Replacements in a nanobody modelled against a DUF6673 domain-containing protein

The target is a DUF6673 domain-containing protein, or one domain of it.

Target sequence: MQVNFDTLNFDATDADTLQKYLDAMQIVSEKANRLDKDAPQPKQYQYLCETVKTCFDDIFGAGTGEKICGANNSLRACTNALRELVEEYNHQMSEQKRANEALIAEMETGKAVDTE

Starting nanobody (VHH), numbered sequentially: QVQLQESGGGLVQPGGSLRLSCAASGFSFEIYNMYWVRQAPEKGLEWVSTINWLGTKPYYKDSVKGRFTVSRDNAKNTLYLQMNSLKPEDAAQYYCAKGKNAFSFGPPSLDDIDYRGQGTQVTVSS

Structure prediction before any mutation:
Amino acid sequence: MQVNFDTLNFDATDADTLQKYLDAMQIVSEKANRLDKDAPQPKQYQYLCETVKTCFDDIFGAGTGEKICGANNSLRACTNALRELVEEYNHQMSEQKRANEALIAEMETGKAVDTE
Amino acid sequence: QVQLQESGGGLVQPGGSLRLSCAASGFSFEIYNMYWVRQAPEKGLEWVSTINWLGTKPYYKDSVKGRFTVSRDNAKNTLYLQMNSLKPEDAAQYYCAKGKNAFSFGPPSLDDIDYRGQGTQVTVSS
């Protein structure tokens, strides 16, 4: 299942969106650290799936986690969705870094910018 | 019920290469960071490499950077370490190890490890 980040309006270069993403990732880490490893496997799966769905809800609004991951607690679906989110974030940050490096290189060469 | 089985060790000449494998079972491999650690005789356990659960961010001890490549295949539940340009100081028992927390984004730490395998021996001599 592939997440459509254009439909979700995910722009990690927007300050409010970036803050929501970073806060959500911190919560994912915190909740995963609290996983009861002695619980039955189905309970562990449920907990991890809820963690991922809450992450999407916190970034994109209520109901998004269920829409993206499904109403059931498929660890495969939830893990894939979280992977795609992190990969999209990394992609956008890499594109921003490349754009910044190109601007700095242009400024260092003294290239004229169109006037008018 | 966590099982980590390393393989691929052996005797190699300085400058040679080896590829270590670690077969994992008994846990959801794809959601945990994985580690390579090593121990030479009468020395402490030494961190070598970590790869995040996504497989997108490898970490290396400075002395192996550029020579070793960590990777994982989540479909096969297998962790790999490609070791090139091996030196006598790389000789050790190499262990595959599992991170303790799912979906972890923190920097590598030996405190993050909850299981390791039995190891595979790497010997570097002419």

None of these binders has been made or assayed; all structures and binding effects are predictions.

The binder with D114Y is predicted to match the starting design, which serves as the first template. Asp114, in the binder's CDR3, forms a salt bridge with target Lys37, whereas the uncharged Tyr114 only grazes that lysine. Since the charge pair can go without apparent cost, it probably contributes little here. The replacement is not kept.

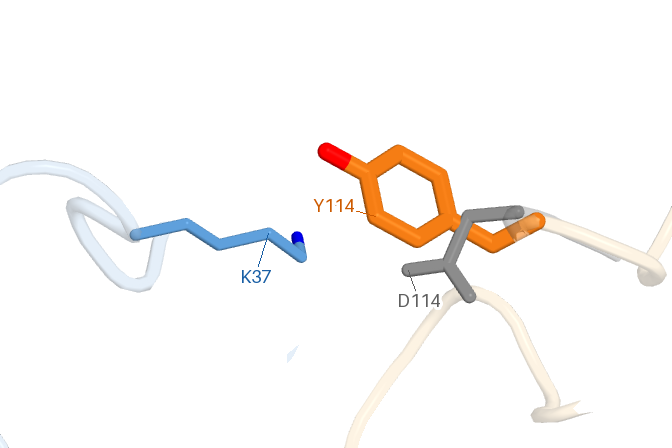
D114Y beside target Lys37, with the old side chain in gray, the new one in orange and the target in blue. The close-ups each come from a single predicted structure, whose polar contacts are dashed; the text counts only contacts that most of the models share.

In the model, the K100Q mutant seems to bind about as strongly as the template. Lys100 in CDR3 makes a backbone hydrogen bond to target Lys37, and Gln100 does the same. A main-chain bond need not depend on the side chain, which may explain why removing the positive charge has no evident effect. The template retains Lys100.

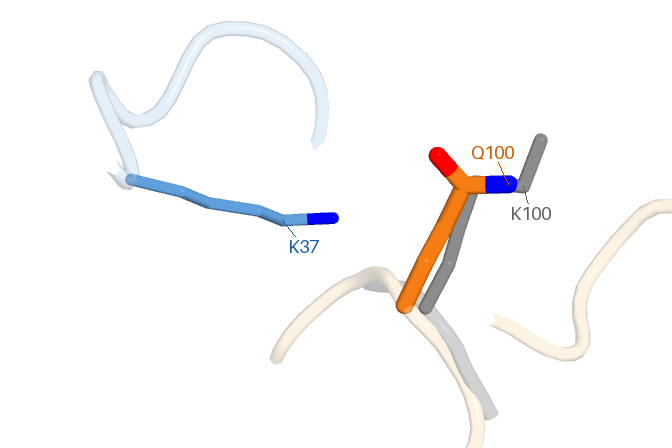
K100Q shown with target Lys37.

Against the target, the double mutant I31V/N101R is predicted to perform on par with the template. In CDR1, Ile31 rests against target Thr79, while the shorter Val31 meets target Leu75 instead. In CDR3, Arg101 preserves both the hydrogen bond and the packing that Asn101 has with target Asn33, and binder Phe103 gains contact with target Ala32. Both replacements appear tolerated, although opposing effects could be cancelling. Neither is carried forward.

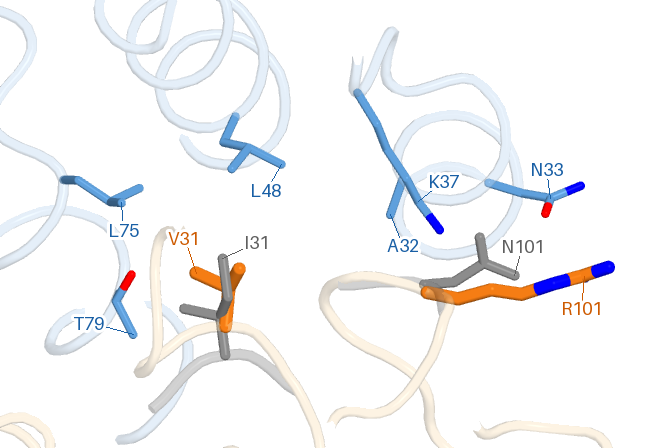
I31V and N101R with target Ala32, Asn33, Lys37, Leu48, Leu75 and Thr79.

For A102P, the computed result is improved binding relative to the template. Ala102 in CDR3 touches only target Leu48; Pro102 keeps that contact and also reaches target Ala32 and Leu35. Nearby, target Lys37 gains a hydrogen bond from binder Asn101 and loses its salt bridge with binder Asp114. The compact proline ring plausibly covers this nonpolar patch better than a methyl group, and its restricted backbone may also steady the loop. This mutant becomes the template.

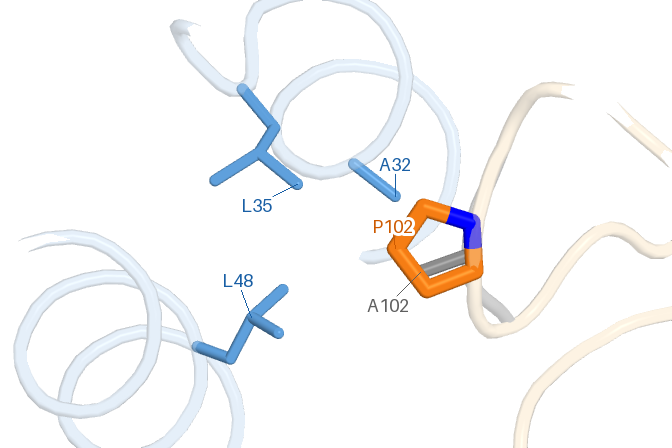
A102P with target Ala32, Leu35 and Leu48.

Judged against the template, S28Y together with T56D confers a large predicted improvement in binding. Ser28 in CDR1 only brushes target Tyr45 and Leu75, whereas Tyr28 lies against Leu75, a suitable partner for a broad aromatic ring. In CDR2, Thr56 has no lasting contact with the target, and Asp56 makes only a glancing one with target Asn90. The contacts suggest the tyrosine as the larger contributor, but this mutant alone cannot separate the two. Both replacements join Pro102 in the template.

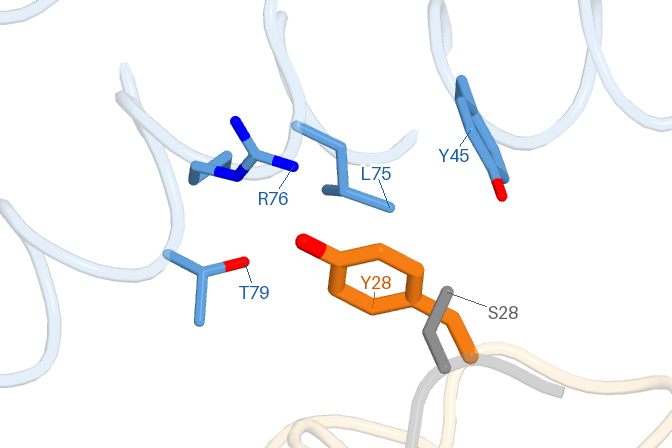
S28Y with target Tyr45, Leu75, Arg76 and Thr79.

The binder with P102M is predicted to underperform the template by a wide margin. Met102 still contacts target Leu35 and Leu48 but gives up Ala32. Its neighbours in the binder also lose hydrogen bonds: that from the Lys100 backbone to target Lys37, and those from Asn101 to target Asn33 and Lys37. A long, flexible side chain in place of the ring appears to unsettle this stretch of CDR3. Pro102 stays.

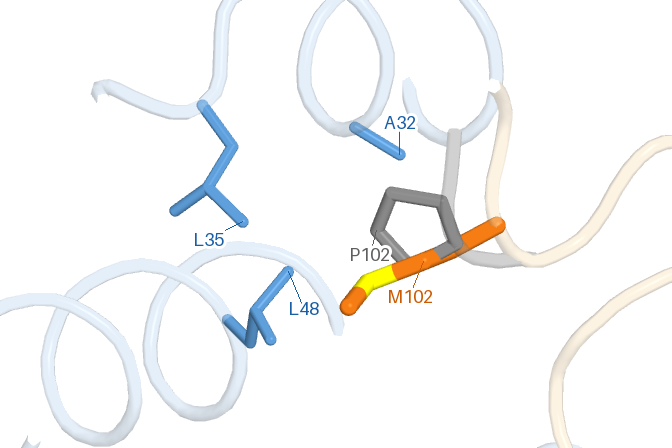
P102M with target Ala32, Leu35 and Leu48.

The L54I mutant appears, by prediction, to bind more strongly than the template. Leu54 in CDR2 sits against Arg83 and Val86 on a target helix, and Ile54 extends this contact to target Glu87. Binder Trp53 regains the contact with target Thr79 that it has in the starting design, and target Lys37 recovers its salt bridge with binder Asp114 while losing its hydrogen bond with binder Asn101. Leucine and isoleucine are the same size, so the gain probably reflects shape, with branching nearer the backbone fitting the helix surface better. Ile54 enters the template.

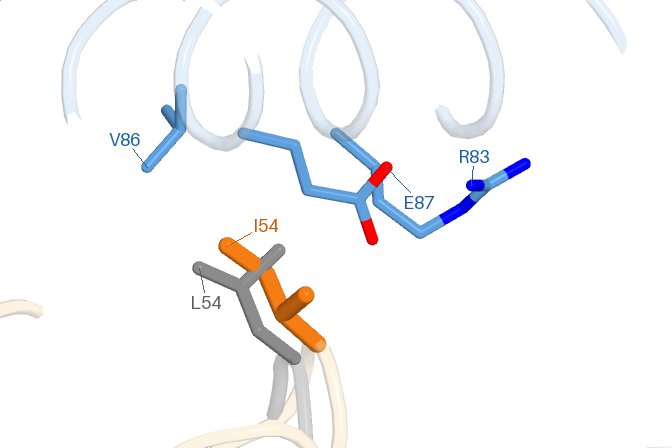
L54I with target Arg83, Val86 and Glu87.

Against the target, the F105L mutant is expected to perform as well as the template. Phe105 in CDR3 spans target Met25 and Val86, while the smaller Leu105 reaches only Val86. This suggests that a hydrophobic side chain against the valine is sufficient and that the methionine contact adds little. The template keeps Phe105.

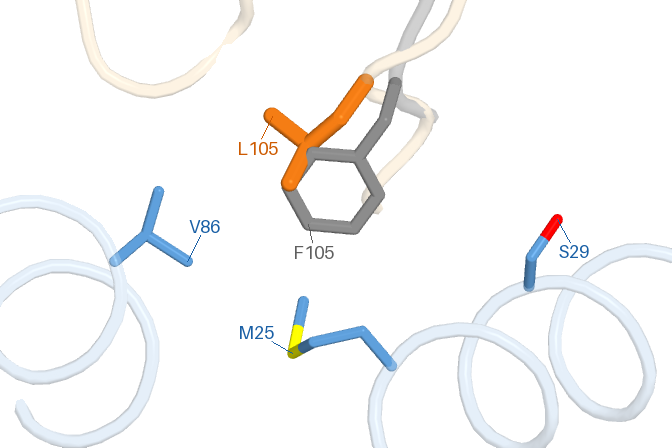
F105L with target Met25, Ser29 and Val86.

For I31F, the computed result is greatly weakened binding relative to the template. Binder Phe31 keeps the isoleucine's contact with target Thr79 and adds Leu75, and binder Tyr28 gains target Tyr45. Elsewhere, however, binder Trp53 parts from target Thr79, binder Phe103 parts from target Val52, and binder Asp114 loses its salt bridge to target Lys37. The ring may be too bulky for this position, making local contacts at the expense of the fit of the other loops. Ile31 is retained.

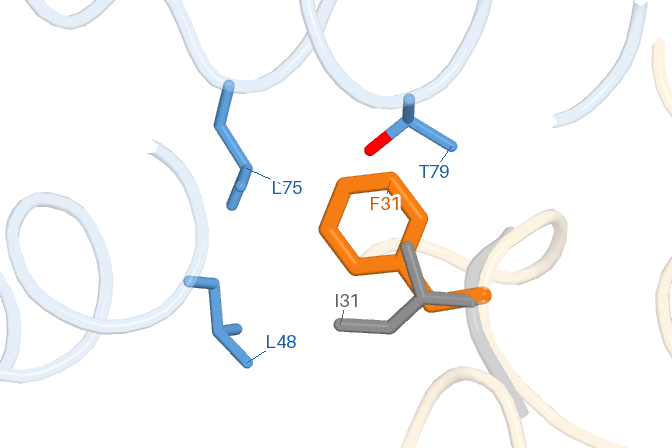
I31F with target Leu48, Leu75 and Thr79.

Judged against the template, I31Y confers sharply diminished binding in the model. Like phenylalanine, binder Tyr31 contacts target Leu75 as well as Thr79. Binder Tyr28 leaves Leu75 for target Tyr45, which it both touches and hydrogen-bonds to. Once again binder Phe103 loses target Val52, and binder Asp114 its salt bridge. The shared losses support the inference that an aromatic ring crowds position 31, where isoleucine and apparently valine are accommodated. The template is unchanged.

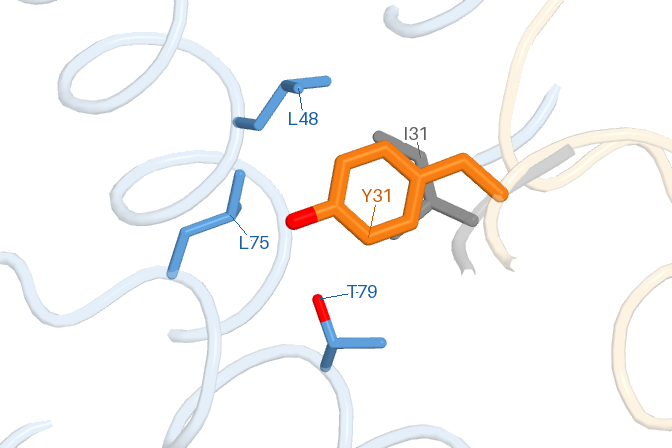
I31Y with target Leu48, Leu75 and Thr79.

The binder with F103Q is predicted to fall far short of the template. Phe103 in CDR3 sits among target Val28, Leu48, Val52, Thr79 and Leu82, a largely hydrophobic pocket formed by helices. With Gln103, the binder cannot be placed reliably on the target, so no new contacts can be described. A polar amide is probably a poor substitute for the ring in such surroundings, and the result suggests that Phe103 anchors the interface. The replacement is discarded.

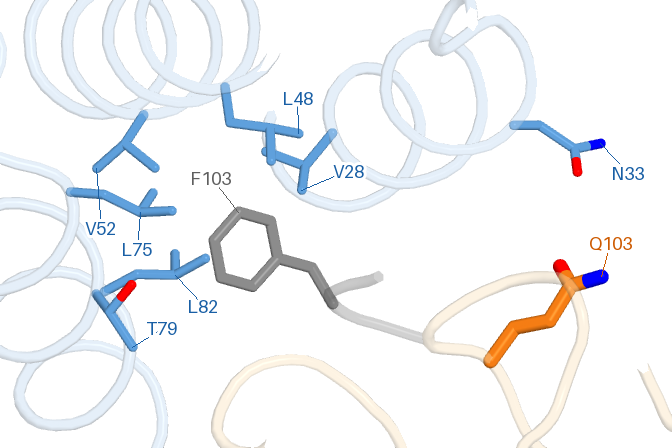
F103Q, laid onto the template's pose, with target Val28, Leu48, Val52, Thr79 and Leu82 among the residues drawn.

In the model, the Y28S mutant seems to bind less strongly than the template. Restoring the original serine exchanges the ring's packing against target Leu75 for marginal contact with target Tyr45 and Leu75. Because binder Asp56 remains, this reversion isolates position 28 and indicates that the tyrosine is useful in its own right. It does not establish whether Asp56 also contributes to the earlier joint gain. Tyr28 is kept.

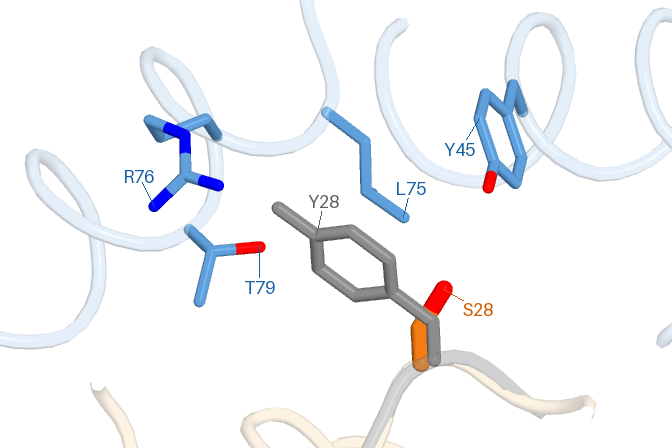
Y28S with target Tyr45, Leu75, Arg76 and Thr79.

Against the target, the P102M mutant, now built on the template containing Ile54, is predicted to perform far worse than that template. Here Met102 keeps target Ala32 and Leu35, loses Leu48, and meets Asn33 through packing and a backbone hydrogen bond; binder Phe103 also gains target Ala32. In exchange, the hydrogen bonds from binder Lys100 to target Lys37 and from binder Asn101 to target Asn33 disappear, as does the contact of binder Trp53 with target Thr79. Methionine thus costs the neighbouring hydrogen bonds in both backgrounds, consistent with a disturbed loop. It is not adopted.

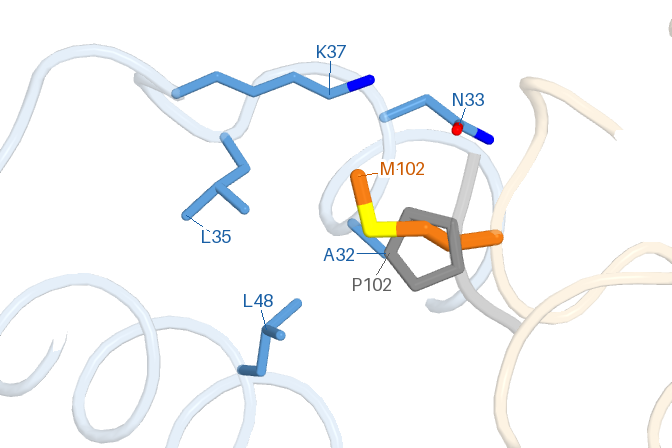
P102M with target Ala32, Asn33, Leu35, Lys37 and Leu48.

For P102I, the prediction is weakened binding relative to the template. Ile102 covers target Ala32, Leu35 and Leu48 as proline does, and adds a backbone hydrogen bond to target Asn33. Yet binder Asn101 loses its own bond to Asn33, and binder Phe103 loses target Leu48 and Thr79. A new salt bridge between binder Glu30 and target Arg76 evidently does not compensate. Proline's advantage may therefore lie partly in how it positions its neighbours, beyond the surface it covers. The template keeps Pro102.

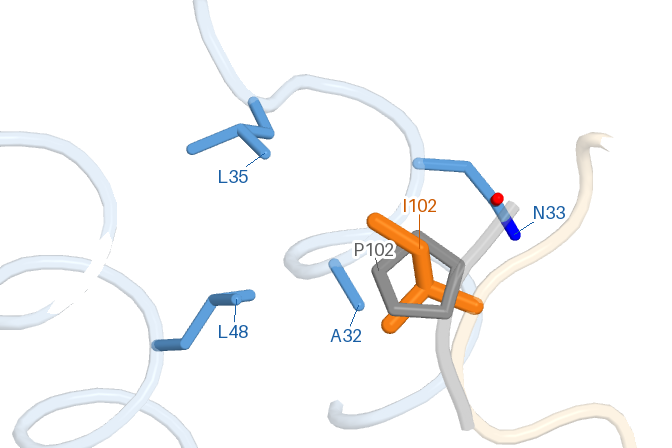
P102I with target Ala32, Asn33, Leu35 and Leu48.

Judged against the template, F103E confers a large predicted loss of binding. It removes the ring that contacts target Val28, Leu48, Val52, Thr79 and Leu82, and, as with glutamine, no dependable bound arrangement emerges. Burying a carboxylate among nonpolar side chains is costly, but the neutral amide also fares badly, so the loss of hydrophobic packing is the likelier common cause. Phe103 is retained.

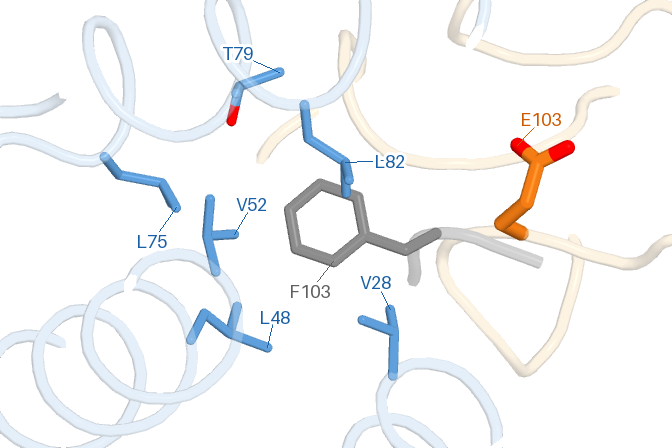
F103E, laid onto the template's pose, with target Val28, Leu48, Val52, Leu75, Thr79 and Leu82.

The best design overall carries S28Y, L54I, T56D and A102P. It is predicted to bind far better than the starting nanobody, and its interface is modelled with confidence.

Final sequence: QVQLQESGGGLVQPGGSLRLSCAASGFYFEIYNMYWVRQAPEKGLEWVSTINWIGDKPYYKDSVKGRFTVSRDNAKNTLYLQMNSLKPEDAAQYYCAKGKNPFSFGPPSLDDIDYRGQGTQVTVSS

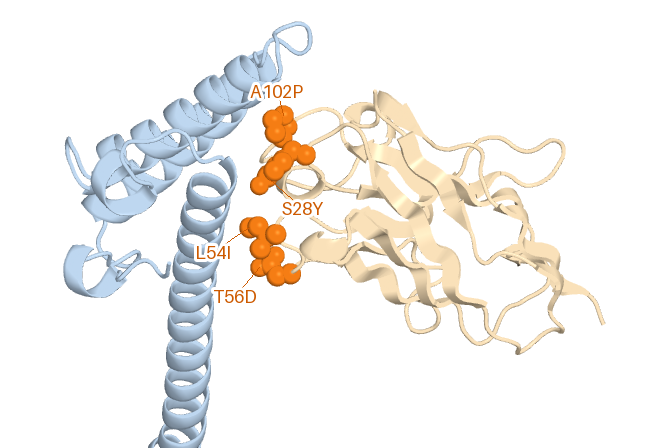
The whole final complex, with the target in pale blue, the binder in pale orange and the side chains introduced by S28Y, L54I, T56D and A102P as orange spheres.

The predictions favor a binder that fits closely against the nonpolar surfaces of the target's helices. In CDR3, they favor the hydrophobic ring of Phe103 in the pocket of target Val28, Leu48, Val52, Thr79 and Leu82, preceded by a compact, rigid Pro102 against target Ala32, Leu35 and Leu48, with binder positions 100 and 101 still hydrogen-bonded to target Lys37 and Asn33. In CDR1, they favor aromatic Tyr28 on target Leu75 and a modest aliphatic residue such as Ile31 on target Thr79. In CDR2, they favor beta-branched Ile54 along target Arg83, Val86 and Glu87, beside binder Trp53, which contacts target Thr79, Leu82 and Arg83 but is never varied. Binder Asp56 is of uncertain value, since it is never tested alone and lies close to the like charge of target Glu87.

Binder positions 100, 101, 105 and 114 appear to tolerate the replacements tried, without predicted gain. The changes to avoid, by these predictions, are a polar or charged residue at 103, an aromatic ring at 31, methionine or isoleucine at 102, and a return to serine at 28. At 31 and 102, a larger side chain can add contacts of its own and still lower predicted binding, apparently by displacing those around it.